A nanobody against the HTH-type transcriptional regulator immR

The site on immR posed a problem of mixed chemistry. Its helices and connecting loops placed acidic side chains, glutamines and exposed backbone beside a few hydrophobic residues. A binder had to cover the nonpolar surface while giving partners to the polar groups it shielded from water.

Target sequence: MNINHEEINRRIGRAIAQYRQQSGLTQEQVAEKLQIGNEAVSRMERGLIMPNVVRLLELAEIFDCTAAELLAESSPRLFDKTHHVHTAIASLAENDRQLMLHFLERFAHRLQQA

Starting nanobody: QVQLQESGGGLVQAGGSLRLSCAASGSDYGIFAMGWYRQAPGKEREFVATINSSGITFYADSVKGRFTISRDNAKNTVYLQMNSLKPEDTAVYYCAVRERRIGSRFEVKEYWGQGTQVTVSS

Numbering ran sequentially along each chain, without an antibody numbering scheme. All structures were computed, and each outcome is a predicted shift in binding that nobody measured.

In the starting model, the binder's CDR2 loop lay against target K33, E61, I62 and D64, while CDR3 reached target Q18, Y19 and Q22. CDR1 touched target S23 and D64, and framework K64 formed a salt bridge with target E32. Each variant was built from the best design so far, called the working design, and compared with it. Substitutions always refer to the binder.

The first variant combined N52K in CDR2 with F106S in CDR3. N52 had hydrogen-bonded to the backbone of target E61 and I62, and F106 had packed against target Q18, Y19 and E73. Predicted binding was weaker. Lysine reached the backbone of target S23 instead, and serine made only a backbone hydrogen bond to target Q22, probably too little to replace the original bonds and packing.

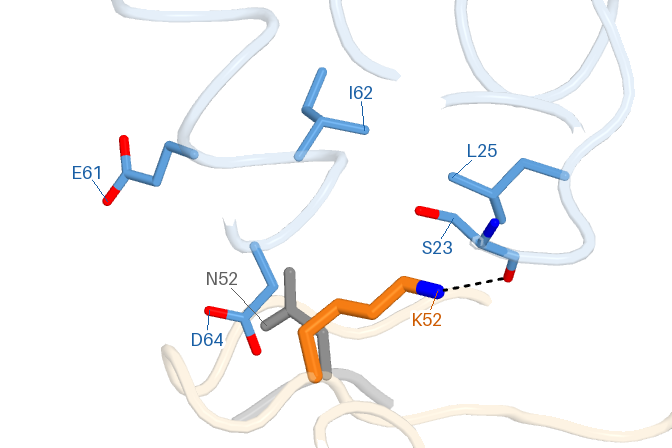
N52K near target S23, L25, E61, I62 and D64, with the old side chain gray, the new one orange and target residues blue. Dashes in these pictures mark polar contacts in a single prediction; the text follows the consensus of the predictions, so the two can differ.

R105P and F106L altered neighbors in CDR3, where R105 had only grazed the target and F106 had rested on target Q18, Y19 and E73. The pair was predicted to strengthen binding and entered the working design. Proline packed against target Y19 and E69, while leucine kept target Q18 and Y19. Proline may have stiffened the loop while adding a nonpolar face beside the tyrosine.

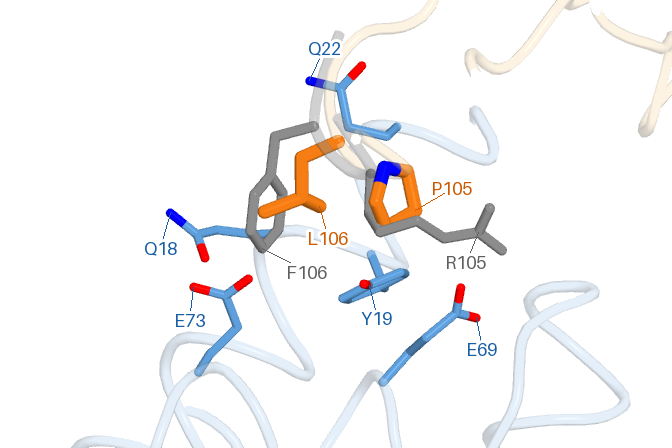
R105P and F106L with target Q18, Y19, Q22, E69 and E73.

Next came T57I in CDR2 and R101N in CDR3. T57 had bonded through its backbone to target K33, and R101 had made no lasting contact. This variant was expected to be a weaker binder. Isoleucine kept the backbone bond and asparagine remained unengaged, so the contacts did not explain the result.

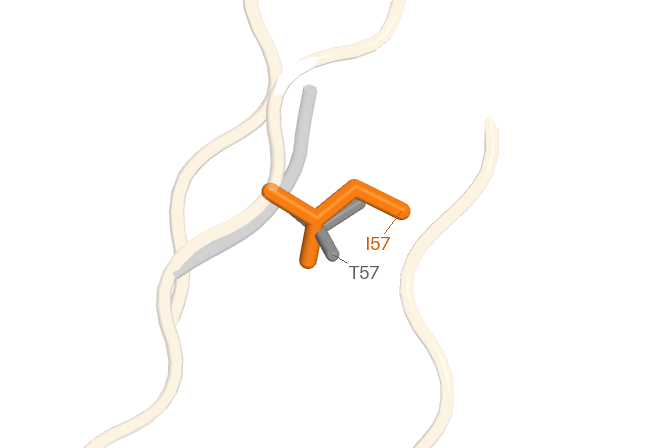
T57I, with no target residue near enough to draw.

T50D changed a CDR2 residue that skimmed target L25, and R98K changed a CDR3 arginine that bonded to the backbone of target Q22 and lay against target S23. Predicted binding was much weaker, and the complex could not be modelled reliably. A charge beside leucine may have been costly, as may the loss of arginine's broad hydrogen-bonding head.

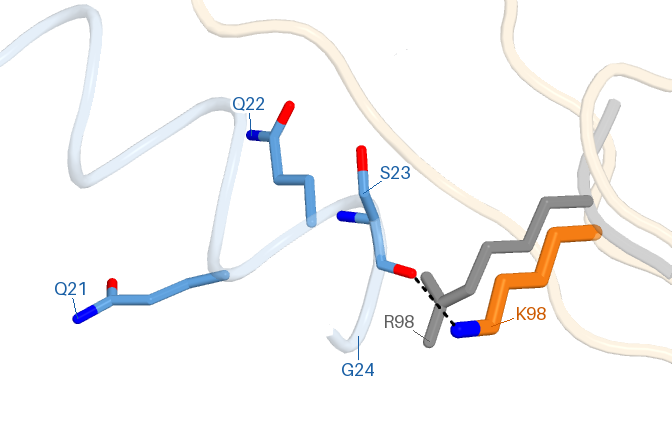
R98K with target Q21, Q22, S23 and G24.

S54A and F58H both fell in CDR2. S54 had brushed target D64, while F58 had covered target L25, Q29 and K33. Together they were predicted to be very harmful, leaving no trustworthy binding arrangement. Histidine's smaller, more polar ring may have been a poor cover for the leucine and the lysine's hydrocarbon stem.

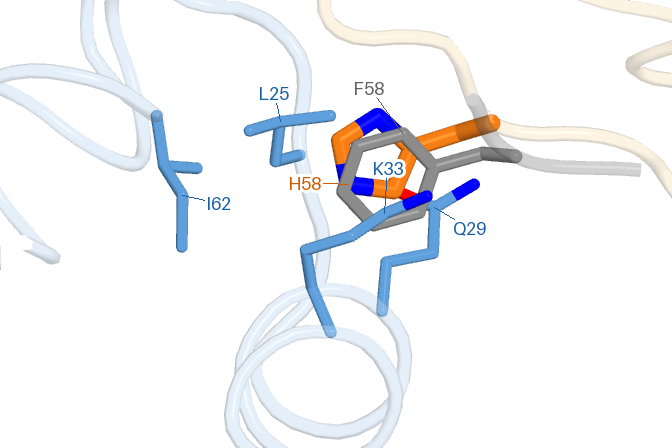
F58H with target L25, Q29, K33 and I62.

N52D was paired with P105L. The asparagine had bonded to the backbone of target E61 and I62, and the proline had sat on target Y19 and E69. The variant was expected to be a far weaker binder, and its placement was uncertain. Aspartate cannot donate hydrogen bonds as asparagine does and would bring negative charge near target D64, while leucine may have loosened CDR3.

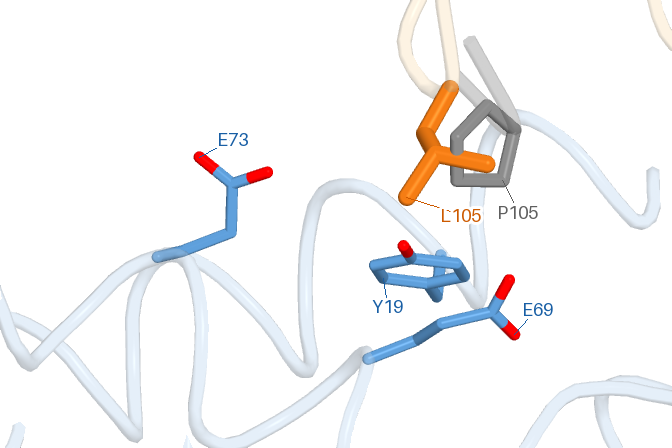
P105L, laid onto the earlier pose, with target Y19, E69 and E73.

S54N and I56V replaced a serine at the edge of target D64 and an isoleucine resting on target K33 and E61. Predicted binding was stronger, and both substitutions were carried forward. N54 packed against target E61 and hydrogen-bonded to its backbone, while V56 kept the old contacts and also reached target I62. The added bond or a closer fit of valine could have accounted for the gain.

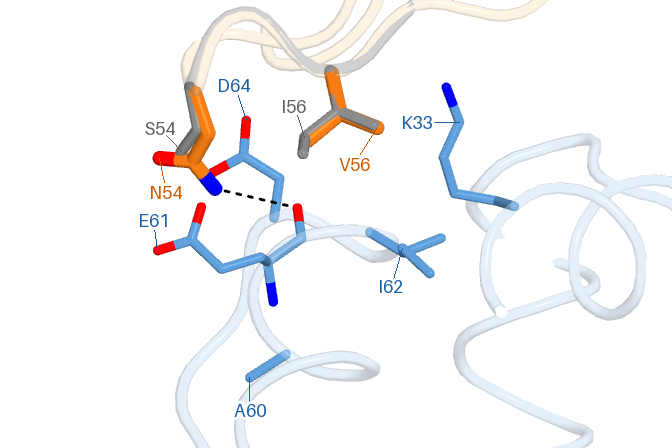
S54N and I56V with target K33, A60, E61, I62 and D64.

F58M and R100L addressed separate loops. F58 had packed on target L25, Q29, K33 and I62, and R100 in CDR3 had bonded to the backbone of target F63 and D64. The combination was predicted to weaken binding greatly, and no dependable pose emerged. Leucine's side chain cannot make hydrogen bonds, and flexible methionine may have been a poor substitute for a flat ring.

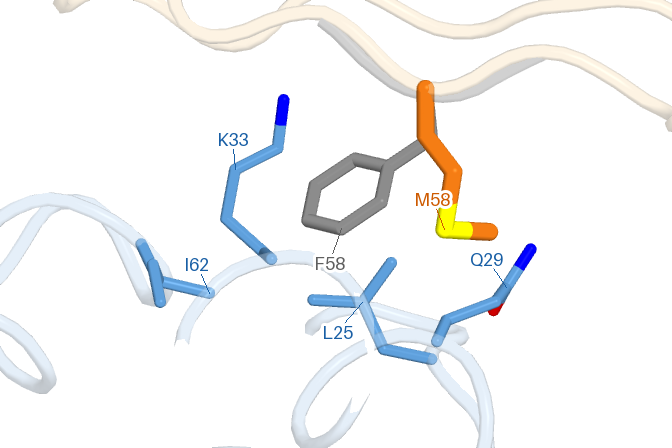
F58M, laid onto the earlier pose, with target L25, Q29, K33 and I62.

R100N changed the same arginine, together with L106D at the leucine touching target Q18 and Y19. Predicted binding was far weaker. Neither new residue held a contact, and the binder shifted, bringing N54 to target D64 and P105 to target Q18 and Q22. Asparagine was probably too short to stand in for arginine, and aspartate ill suited to packing on tyrosine.

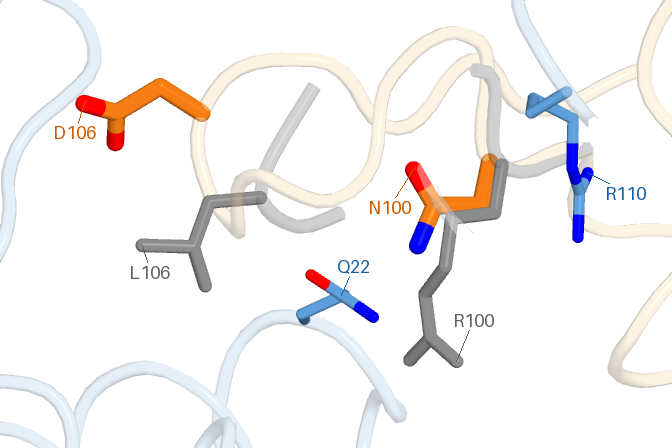
R100N and L106D with target Q22 and R110.

S53Y and V56W put aromatic rings into CDR2. S53 had bonded to target D64 through both backbone and side chain, and V56 had contacted target K33, E61 and I62. A much weaker binder was expected. Tyrosine scarcely met target D64, which N54 bonded to instead, and tryptophan lost target I62. The rings were probably too bulky for this closely fitted loop.

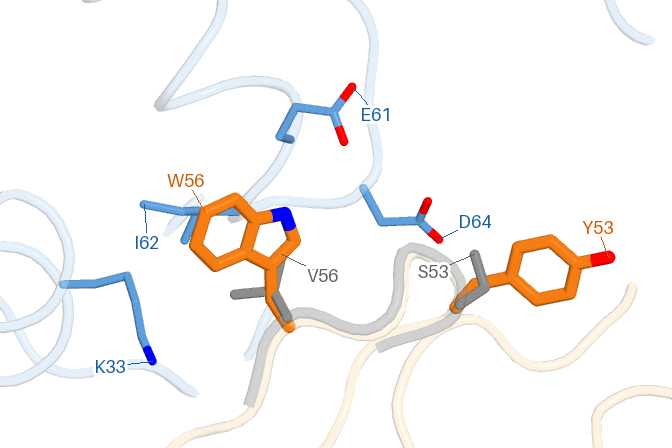
S53Y and V56W with target K33, E61, I62 and D64.

N52E and F58D placed acids at the asparagine bonded to target E61 and I62 and the phenylalanine covering target L25. They were predicted to weaken binding severely, and the model gave no credible pose. Besides removing a donor and a ring, they may have been repelled by target E32, E61 and D64.

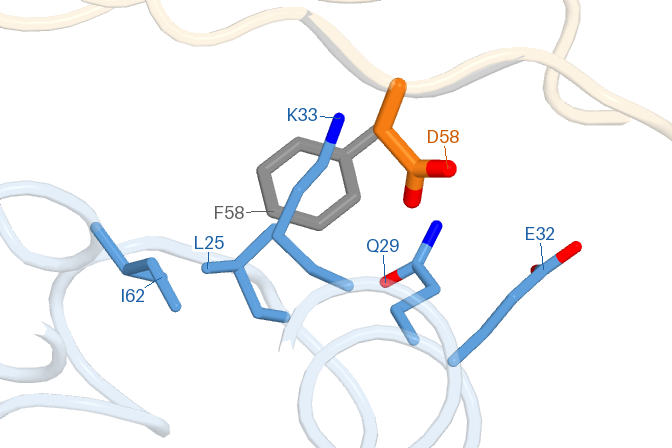
F58D, laid onto the earlier pose, with target L25, Q29, E32, K33 and I62.

In N54R with R98Y, the outgoing residues had bonded to the backbone of target E61 and Q22, respectively. Predicted binding was much weaker. R54 formed a salt bridge with target D64 and a bond to the backbone of target C65, but Y98 held no contact and V56 lost target K33 and I62. The new polar contacts apparently could not offset those losses.

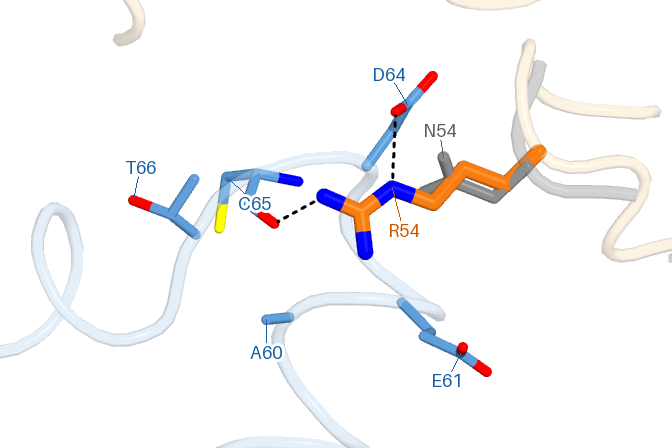
N54R with target A60, E61, D64, C65 and T66.

R100A and I102L both lay in CDR3, where R100 had bonded to the backbone of target F63 and D64 and I102 had touched target A88. The pair was predicted to be very harmful. Leucine preserved its contact and N54 gained a bond to target D64, but alanine engaged nothing. The missing arginine bonds were the likelier cause.

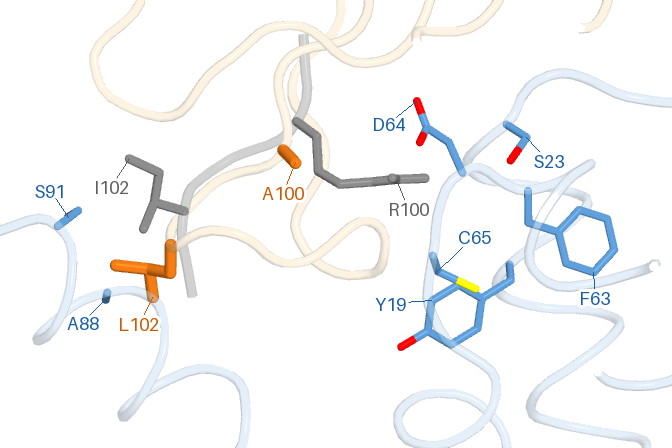
R100A and I102L with nearby target residues including Y19, F63, D64 and A88.

S53N and F58V replaced the serine bonded to target D64 and the ring spanning target L25, Q29, K33 and I62. The variant was expected to bind far more weakly. N53 and N54 both bonded to target D64, but the backbone bond from position 53 disappeared, and valine reached only target L25 and Q29. Reduced coverage and the lost bond may both have mattered.

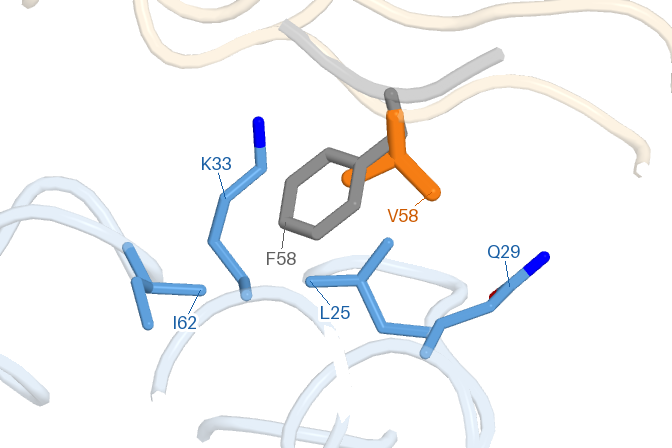
F58V with target L25, Q29, K33 and I62.

A33L in CDR1 was combined with I102P in CDR3. A33 had made no steady contact, and I102 had rested on target A88. These substitutions were predicted to be helpful and joined the working design. Leucine packed on target S23, while proline held no contact. Nearby, F32 gained target Q22, R98 the backbone of target Q21, and R100 target Y19, although R98, P105 and L106 each gave up a packing contact. Leucine may have filled a gap while proline reshaped CDR3.

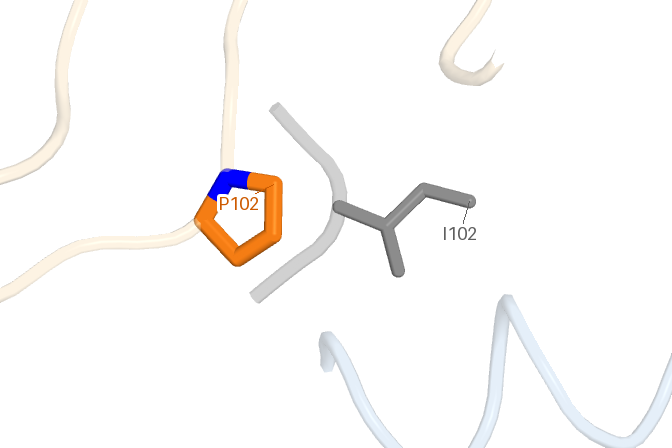
I102P, with no target residue near enough to draw.

D28T and G30R changed CDR1 positions that had not engaged the target. Predicted binding was essentially unchanged, so the working design stood. R30 formed a salt bridge with target D64, T28 stayed free, and P105 replaced L106 on target Y19. The bridge may have added little because that aspartate already had partners.

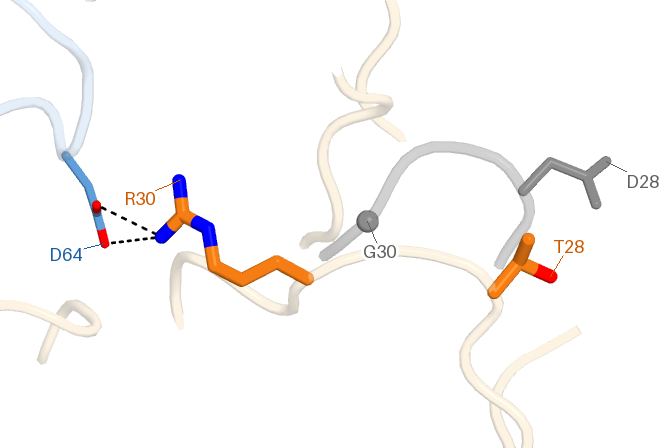
D28T and G30R with target D64.

N52H was tried with R100K. N52 had bonded to the backbone of target E61 and I62, while R100 now touched target Y19 and bonded to target Q22 and the backbone of target F63 and D64. Predicted binding was far weaker, with no reliable complex. Lysine kept the charge but lacked arginine's spread of donors, and histidine may not have matched asparagine's geometry.

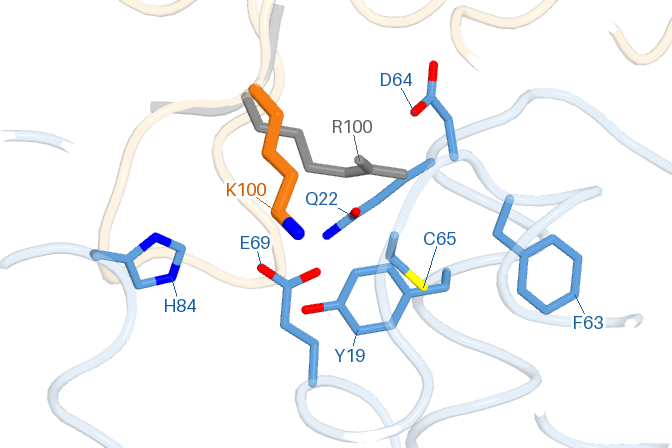
R100K, laid onto the earlier pose, with target residues including Y19, Q22, F63 and D64.

L33N and V56N put amides in place of the leucine on target S23 and the valine on target K33, E61 and I62. This was predicted to weaken binding sharply. N33 hardly reached target S23, and N56 traded its packing for a bond to the backbone of target E61, which N52 lost. Binder F32 also lost its contacts, and binder D61 approached the like-charged target E32. Nonpolar packing probably suited these positions better.

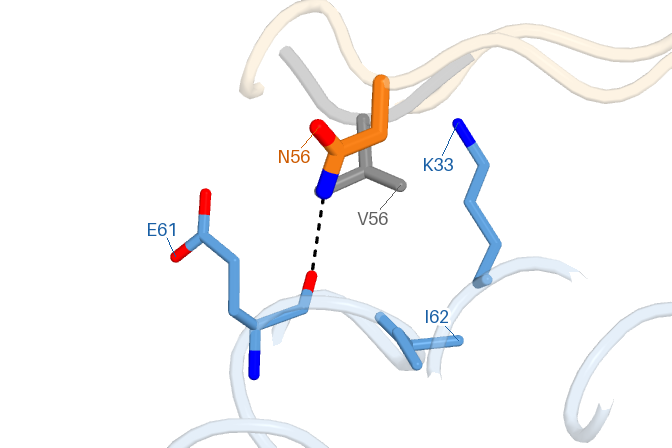
V56N with target K33, E61 and I62.

The best design carried A33L, S54N, I56V, I102P, R105P and F106L. It was expected to be a much stronger binder than the start, with moderate confidence in the modelled interface.

Final nanobody: QVQLQESGGGLVQAGGSLRLSCAASGSDYGIFLMGWYRQAPGKEREFVATINSNGVTFYADSVKGRFTISRDNAKNTVYLQMNSLKPEDTAVYYCAVRERRPGSPLEVKEYWGQGTQVTVSS

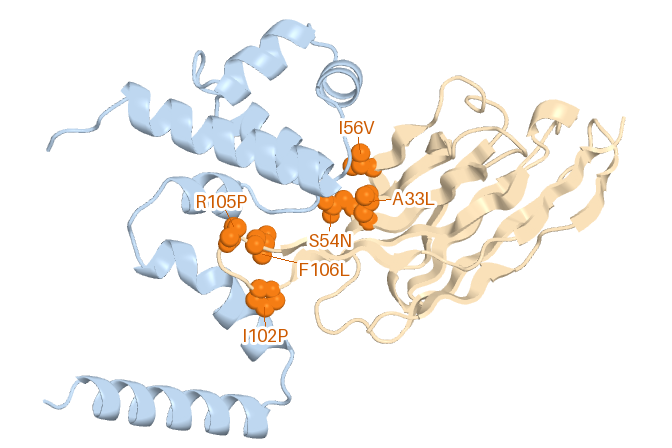
The final complex, with the target pale blue, the binder pale orange and side chains differing from the start as orange spheres.

Because substitutions came in pairs, individual preferences remained inferences. The predictions favored well-placed hydrogen-bond donors along target E61 to D64, supplied by binder N52, S53, N54 and R100, with R98 meeting the backbone of target Q21 and Q22. They favored nonpolar packing around these bonds: aromatic F58 over target L25, Q29, K33 and I62, compact V56 beside it, L33 on target S23 and L106 on target Y19. Prolines at binder positions 102 and 105 were part of the gains.

Every variant replacing binder N52, S53, F58, R98 or R100 had weaker predicted binding, even those swapping arginine for lysine. The predictions favored keeping these residues and avoiding added acids at the interface, bulky rings at 53 and 56, and polar replacements for the nonpolar contacts. Neither variant that added a salt bridge to target D64 was predicted to bind more strongly.